# Designing a nanobody against a Bosea response regulatory domain

Target, a response regulatory domain-containing protein from unclassified Bosea: MSSLVVLVVEDDAMIRMDVVSMIEDAGIEVVEASNADEAILLLESRPEITVVFTDIEMPGSMNGLKLAFAVRDRWPPVTIIIASGRIRPQPDEMPTDVTFLRKPYSEASVMEAVRRAA

Starting binder, a nanobody: QVQLVESGGGLVQTGDSLRLSCAASGRTSSIRGMGWFRQAPGKERELVAAITSSGSSTYYADFAKGRFTISRDNAKNMLYLRMSSLKPEDTAVYYCAAKVRGSYFGDEEYWDYWGQGTQVTVSS

Computed backbone of the complex, before any changes:
Amino acid sequence: MSSLVVLVVEDDAMIRMDVVSMIEDAGIEVVEASNADEAILLLESRPEITVVFTDIEMPGSMNGLKLAFAVRDRWPPVTIIIASGRIRPQPDEMPTDVTFLRKPYSEASVMEAVRRAA
Amino acid sequence: QVQLVESGGGLVQTGDSLRLSCAASGRTSSIRGMGWFRQAPGKERELVAAITSSGSSTYYADFAKGRFTISRDNAKNMLYLRMSSLKPEDTAVYYCAAKVRGSYFGDEEYWDYWGQGTQVTVSS
Repeated sequence: MSSLVVLVVEDDAMIRMDVVSMIEDAGIEVVEASNADEAILLLESRPEITVVFTDIEMPGSMNGLKLAFAVRDRWPPVTIIIASGRIRPQPDEMPTDVTFLRKPYSEASVMEAVRRAA
Repeated sequence: QVQLVESGGGLVQTGDSLRLSCAASGRTSSIRGMGWFRQAPGKERELVAAITSSGSSTYYADFAKGRFTISRDNAKNMLYLRMSSLKPEDTAVYYCAAKVRGSYFGDEEYWDYWGQGTQVTVSS
């Protein structure tokens, strides 16, 4: 039985709903956030979160790449999956040991990334 | 098979509130998402709001944000749409819909079951 709890961080409500629903259909617990600040609060209050799935391209005080660095620094066991449509970070512009997904991603690619984090 | 039956539509005045209900029956355990669509005369059918079967995630179209609330009662197999601050532009046939796949909520062809629709008419 998987012990995964996935935090999905995505500002677009339709995209967030799709990703959350894909992961929930596989029997995996999901927590959602619409921005990085909300995600940080959830990580601070929910120690059972084991995976962060975040979009890089989010408006606000912190984008998904900054979030990924914060997660690696403050919660090192947490697996990080980063999704991007336009931004192509160089390997040295990302935290170590992250999985990268290019948008538009398919249900299959999302689930492959999540299952690999197990 | 899943059957969906809407109720609660009617004629109301601008500014009124109205609650639409949708009763689901049949193989409801297969449902992964439910939603409300609407179709005004001469326009394409559009998604109003959607909710996952767990209730963990909701979506609202821009015109619905702040005015409409989608909710479920899983024990009763009911879906609701509470509409407040109604405007003449909200005049439409409202459809309850359900899907067996928890993805592609924005793609109407991935919605598997549809109700007959209930008319909402908002007068000035």

The site centers on a target helix running from Ala13 to Asp25, with exposed methionines and acidic side chains. Nearby lie the target's loop residues Gly27 and Ile28, strand residues Val30 and Glu32, and helical Glu107. The binder meets this surface with its three binding loops, CDR1, CDR2 and CDR3.

All structures and binding outcomes here are computed predictions, not assay measurements. Numbering is sequential along each chain, without an antibody scheme. Each step makes one substitution in the template, the best binder so far, which stays the same unless a substitution is kept.

## CDR2 and CDR3 along the helix

Step 1. Does changing tyrosine 59 to lysine loosen the binder's hold?

Prediction: Yes, greatly. In CDR2, Tyr59 rests against target Ala13, Met14 and Met17, whereas the lysine variant cannot be placed reliably. A flexible, charged side chain probably suits this nonpolar patch poorly.

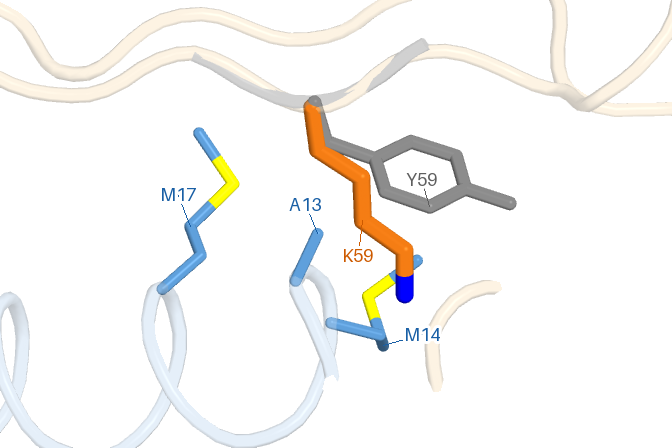
Tyrosine 59 (old, gray) to lysine (new, orange), with the variant laid onto the earlier pose beside target Ala13, Met14 and Met17 (blue). Only one of the repeated predictions is pictured each time, with dashes for its possible hydrogen bonds; some don't hold up in repeat predictions, and the text doesn't count them.

Step 2. Does serine 103 to threonine improve binding?

Prediction: No, it stays about the same. Either residue at this CDR3 position lies against target Met22, so the extra methyl group appears to add little.

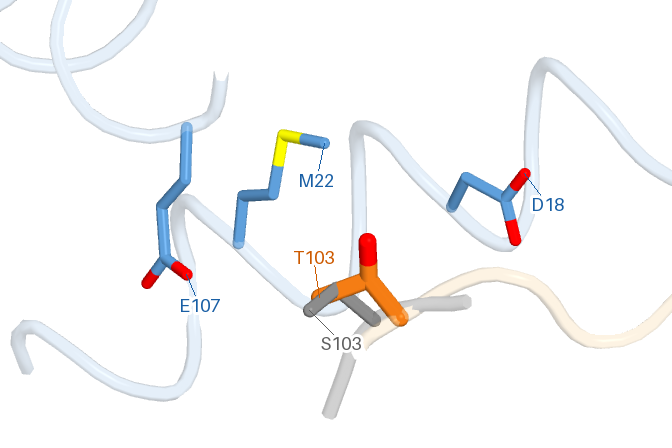
Serine 103 to threonine, with target Asp18, Met22 and Glu107.

Step 3. Does isoleucine 51 to phenylalanine hurt binding?

Prediction: Yes, it does. Both residues only graze target Met17, but binder Ser57 loses its hydrogen bond to target Glu32. The bulkier ring may disturb CDR2 indirectly.

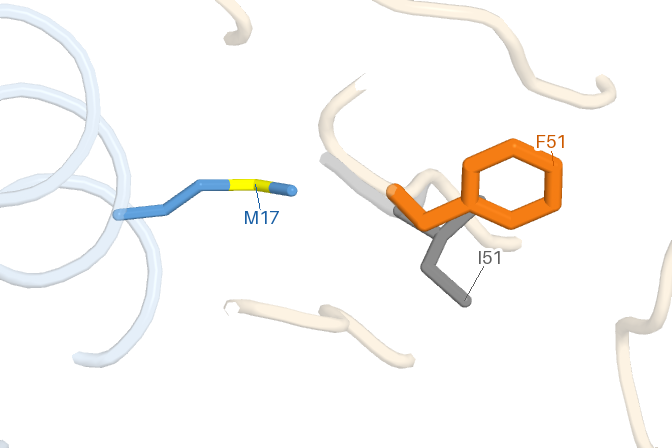
Isoleucine 51 to phenylalanine, with target Met17.

Step 4. What would you expect from serine 54 to histidine?

Prediction: Expect roughly unchanged binding. In CDR2, Ser54 hydrogen-bonds to target Glu24, which histidine scarcely reaches. That particular bond seems dispensable.

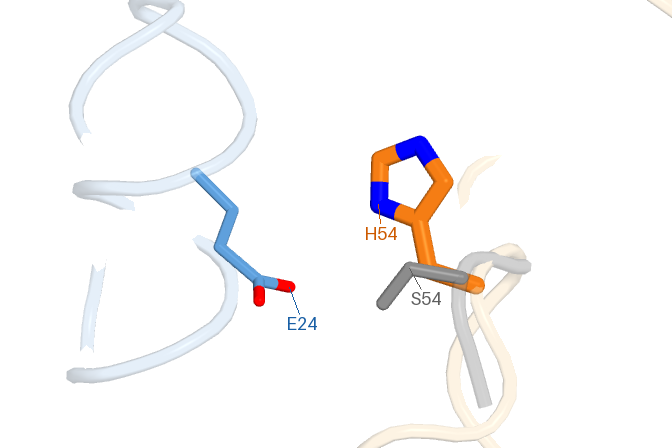
Serine 54 to histidine, with target Glu24.

Step 5. How does serine 57 to glutamine compare with the template?

Prediction: It probably underperforms. Ser57 hydrogen-bonds to target Glu32, while the glutamine variant has no dependable pose. The longer side chain may not fit.

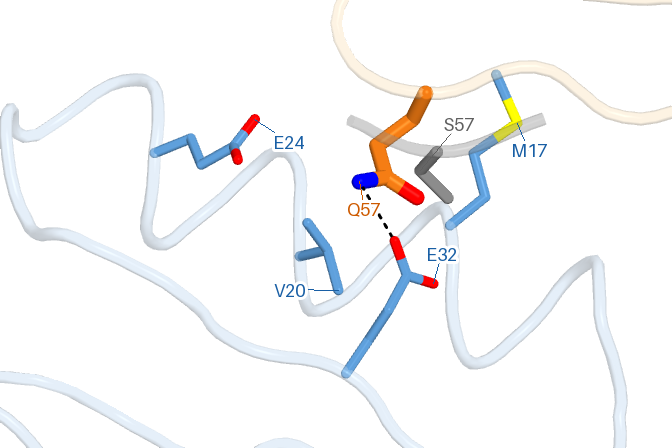
Serine 57 to glutamine, with target Met17, Val20, Glu24 and Glu32.

## Around the target's Glu24, Asp25 and Glu32

Step 6. Does arginine 32 to serine loosen the hold?

Prediction: No, the hold becomes firmer. In CDR1, Arg32 leans on target Asp25 and forms a salt bridge with it, while serine makes a hydrogen bond instead. Exposed salt bridges can be worth little, and a short side chain may be easier to accommodate. Ser32 is kept.

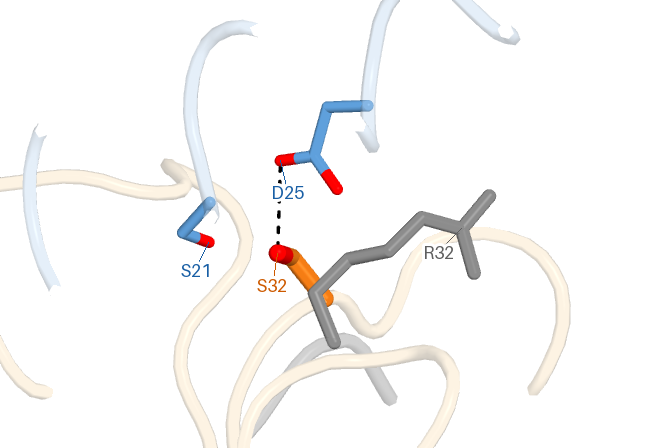
Arginine 32 to serine, with target Ser21 and Asp25.

Step 7. Does serine 54 to arginine improve binding?

Prediction: Yes, binding goes up. Serine's hydrogen bond to target Glu24 gives way to packing and a backbone hydrogen bond, with no salt bridge. Binder Ser53, Gly55 and Ser56 also gain backbone bonds to Glu24, suggesting that the whole turn settles around it. Arg54 is kept.

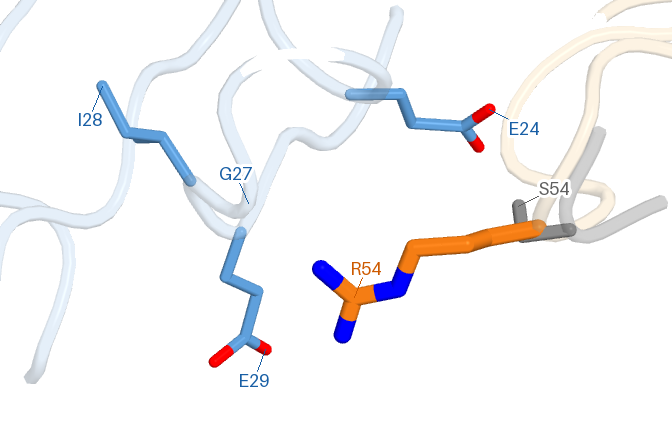
Serine 54 to arginine, with target Glu24, Gly27, Ile28 and Glu29.

Step 8. Does serine 57 to arginine hurt binding?

Prediction: Yes, severely. Serine sits against target Met17 and Val20 and bonds to Glu32. Arginine forms salt bridges with target Glu24 and Glu32, but the binder shifts, and its Ser32, Thr52 and Ser53 lose hydrogen bonds. As with glutamine, length is the likely problem.

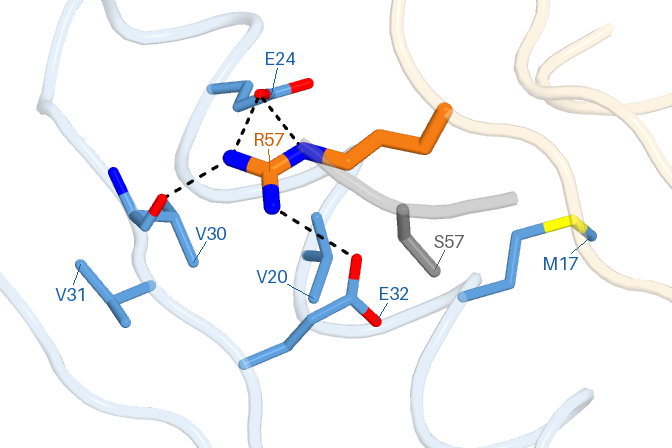
Serine 57 to arginine, with target Met17, Val20, Glu24, Val30, Val31 and Glu32.

## The helix face around the target's Met17 and Ser21

Step 9. What would you expect from glycine 102 to lysine?

Prediction: Expect much weaker binding. Lysine retains this CDR3 glycine's backbone bond to target Ser21 and adds packing and a salt bridge to Glu107. However, binder Ser32 and Ser53 lose their bonds to target Asp25 and Glu24, respectively. The added bulk may push those loops away.

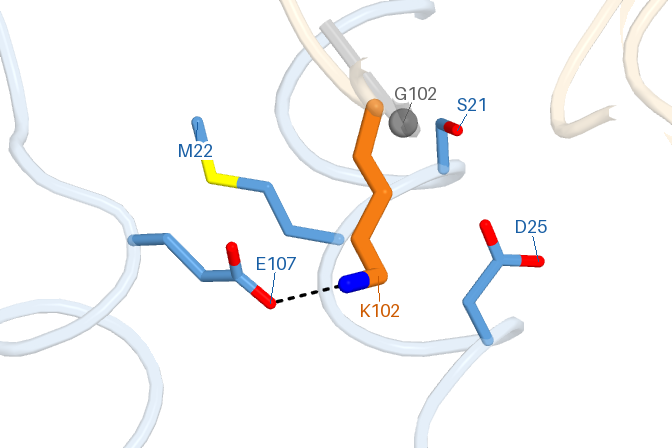
Glycine 102 to lysine, with target Ser21, Met22, Asp25 and Glu107.

Step 10. How does threonine 52 to leucine compare with the template?

Prediction: It probably falls far short. In CDR2, Thr52 touches target Met17 and Ser21 and hydrogen-bonds to Glu24. Leucine extends the packing to Val20 but has no hydroxyl for that bond, and binder Ser53 loses its Glu24 bonds too. A small polar residue seems to suit this spot.

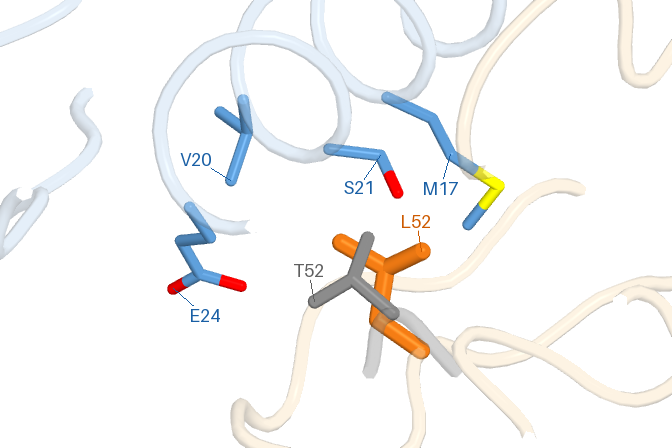
Threonine 52 to leucine, with target Met17, Val20, Ser21 and Glu24.

Step 11. Does threonine 58 to isoleucine loosen the hold?

Prediction: No, the hold is about the same. Both CDR2 residues merely brush target Met17 and Glu32, which probably explains the tolerance.

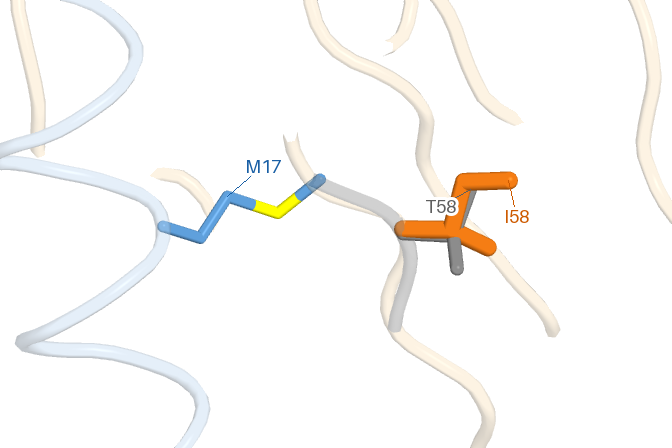
Threonine 58 to isoleucine, with target Met17.

Step 12. Does phenylalanine 105 to tyrosine improve binding?

Prediction: No, binding is far worse. In CDR3, Phe105 lies against target Met17, Asp18 and Ser21, with a backbone bond to Asp18. With tyrosine the binder moves, and the residue instead meets target Asp18, Met22, Tyr105 and Glu107. The original spot may have no room for a hydroxyl.

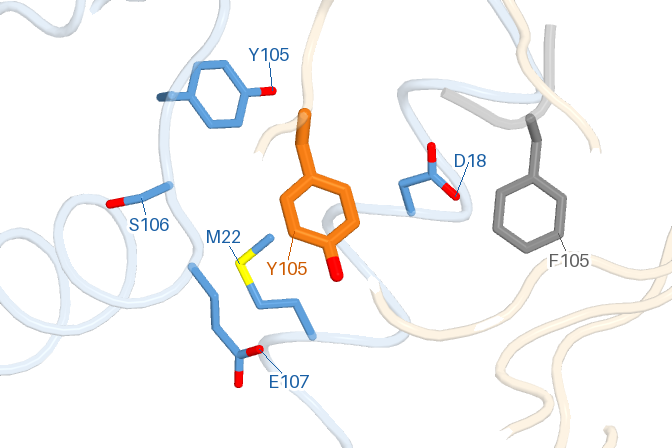
Phenylalanine 105 to tyrosine, with the old binder laid onto the new pose beside target Asp18, Met22, Tyr105, Ser106 and Glu107.

Step 13. Does serine 103 to proline hurt binding?

Prediction: No, it is essentially unchanged. Proline presses on target Asp18 and Met22, which serine only skims in this template. Binder Ser53 loses its bond to target Asp25, perhaps offsetting the gain.

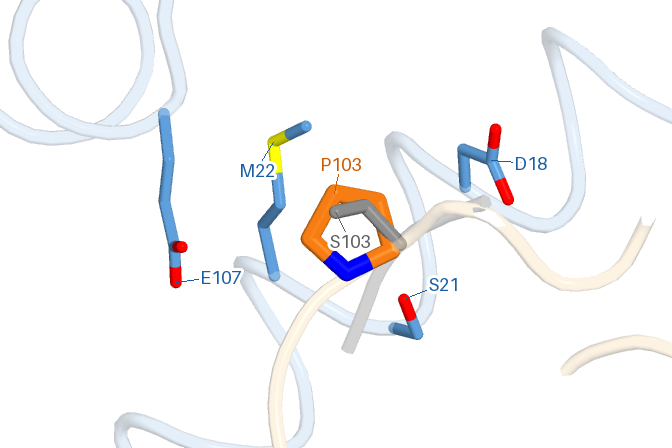
Serine 103 to proline, with target Asp18, Ser21, Met22 and Glu107.

Step 14. What would you expect from isoleucine 51 to methionine?

Prediction: Expect weaker binding. Position 51 again hardly meets the target, yet neighboring Thr52 loses its contacts with target Met17 and Glu24. Together with the phenylalanine result, this suggests that isoleucine supports the shape of CDR2.

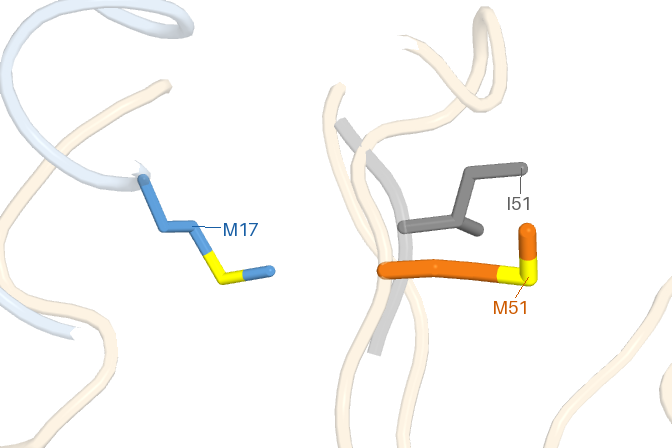
Isoleucine 51 to methionine, with target Met17.

## The target's strand edge and methionines

Step 15. How does serine 57 to glycine compare with the template?

Prediction: It probably outperforms it. Glycine gives up serine's bond to target Glu32 and most of its contact with Met17 and Val20, but the backbone of binder Thr58 now bonds to Glu32. Removing the side chain may let the main chain approach, consistent with the losses from longer residues. Gly57 is kept.

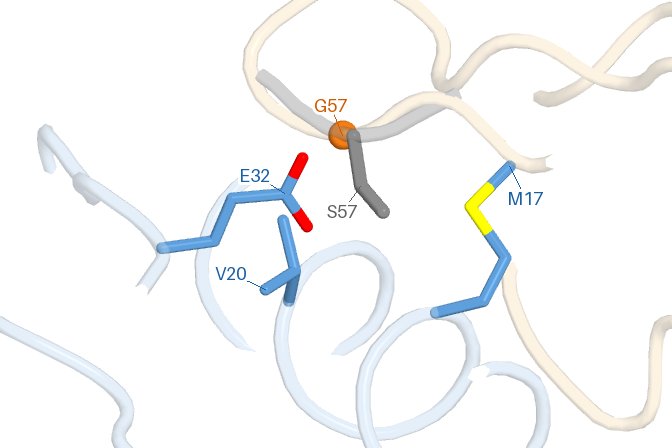
Serine 57 to glycine, with target Met17, Val20 and Glu32.

Step 16. With Gly57 in place, does serine 103 to proline loosen the hold?

Prediction: No, the hold barely changes. Proline keeps serine's contacts with target Asp18 and Met22 and reaches Glu107, while binder Ser53 and Ser56 lose hydrogen bonds. The changes may cancel out.

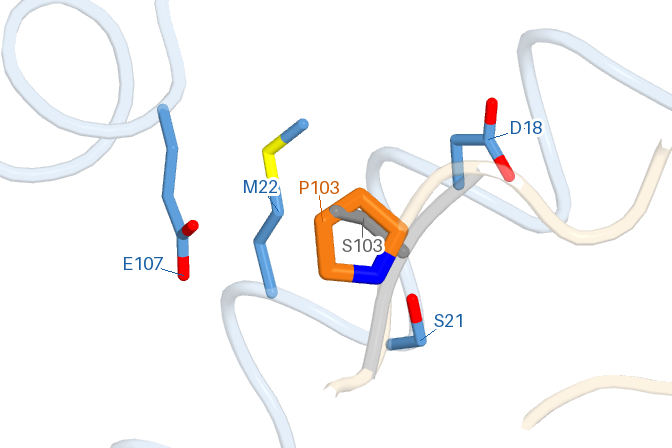
Serine 103 to proline, with target Asp18, Ser21, Met22 and Glu107.

Step 17. Does tyrosine 59 to isoleucine improve binding?

Prediction: No, binding is worse. Isoleucine covers the same target residues, Ala13, Met14 and Met17, but CDR3 contacts rearrange, with binder Arg101 trading target Glu107 for Asp25. Given the lysine result, this patch seems to prefer a broad aromatic ring.

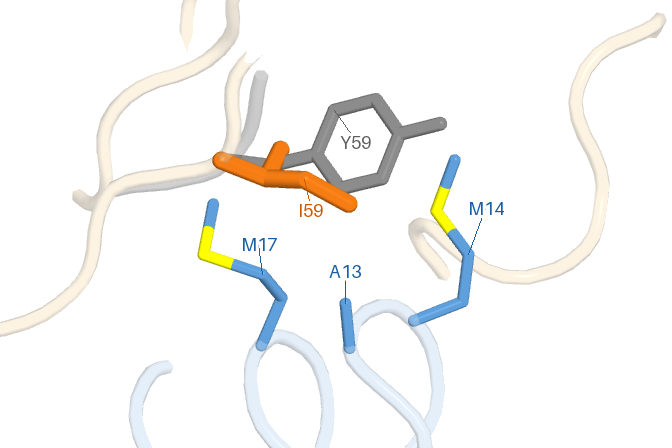
Tyrosine 59 to isoleucine, with target Ala13, Met14 and Met17.

Step 18. Does threonine 52 to arginine hurt binding?

Prediction: Yes, badly. Arginine still touches target Met17 and replaces the Glu24 hydrogen bond with a salt bridge, but it loses Ser21, and binder Ser32 and Ser53 lose hydrogen bonds. Like leucine, it is probably too large.

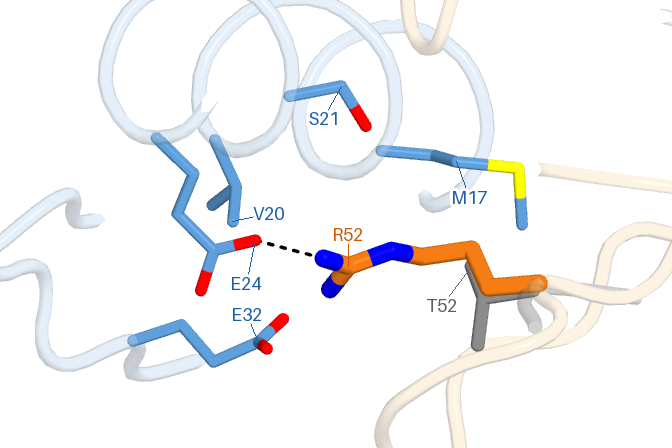
Threonine 52 to arginine, with the old binder laid onto the new pose beside target Met17, Val20, Ser21, Glu24 and Glu32.

## The whole interface

The best design combines arginine 32 to serine, serine 54 to arginine and serine 57 to glycine. It is predicted to bind far better than the starting nanobody, with a confidently modelled interface.

Final binder: QVQLVESGGGLVQTGDSLRLSCAASGRTSSISGMGWFRQAPGKERELVAAITSRGSGTYYADFAKGRFTISRDNAKNMLYLRMSSLKPEDTAVYYCAAKVRGSYFGDEEYWDYWGQGTQVTVSS

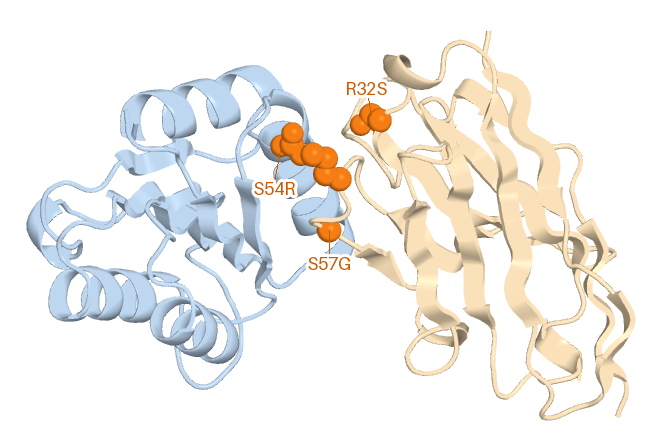
The final complex, with the target pale blue, the binder pale orange and the side chains that differ from the start as orange spheres.

The predictions favor a CDR2 turn that surrounds target Glu24 with hydrogen bonds, using small, polar Thr52, Ser53 and Ser56 together with Arg54. Ile51 appears to support this loop, while Gly57 seems to let the next residue's backbone reach target Glu32. In CDR1, short Ser32 is preferred against target Asp25.

On the nonpolar face, they favor the binder's aromatic Tyr59 and Phe105 around target Met17. In CDR3, Gly102 and the backbones of residues 104 and 105 bond to target Ser21 and Asp18, and Arg101 pairs with Glu107. Binder positions 58 and 103 tolerate the substitutions tried.

The predictions disfavor larger side chains at binder positions 52, 57 and 102, a hydroxyl on the ring at 105, and loss of the ring at 59. Although the site is acidic, they favor a close fit over extra positive charge whenever a new salt bridge comes at the cost of the surrounding hydrogen bonds.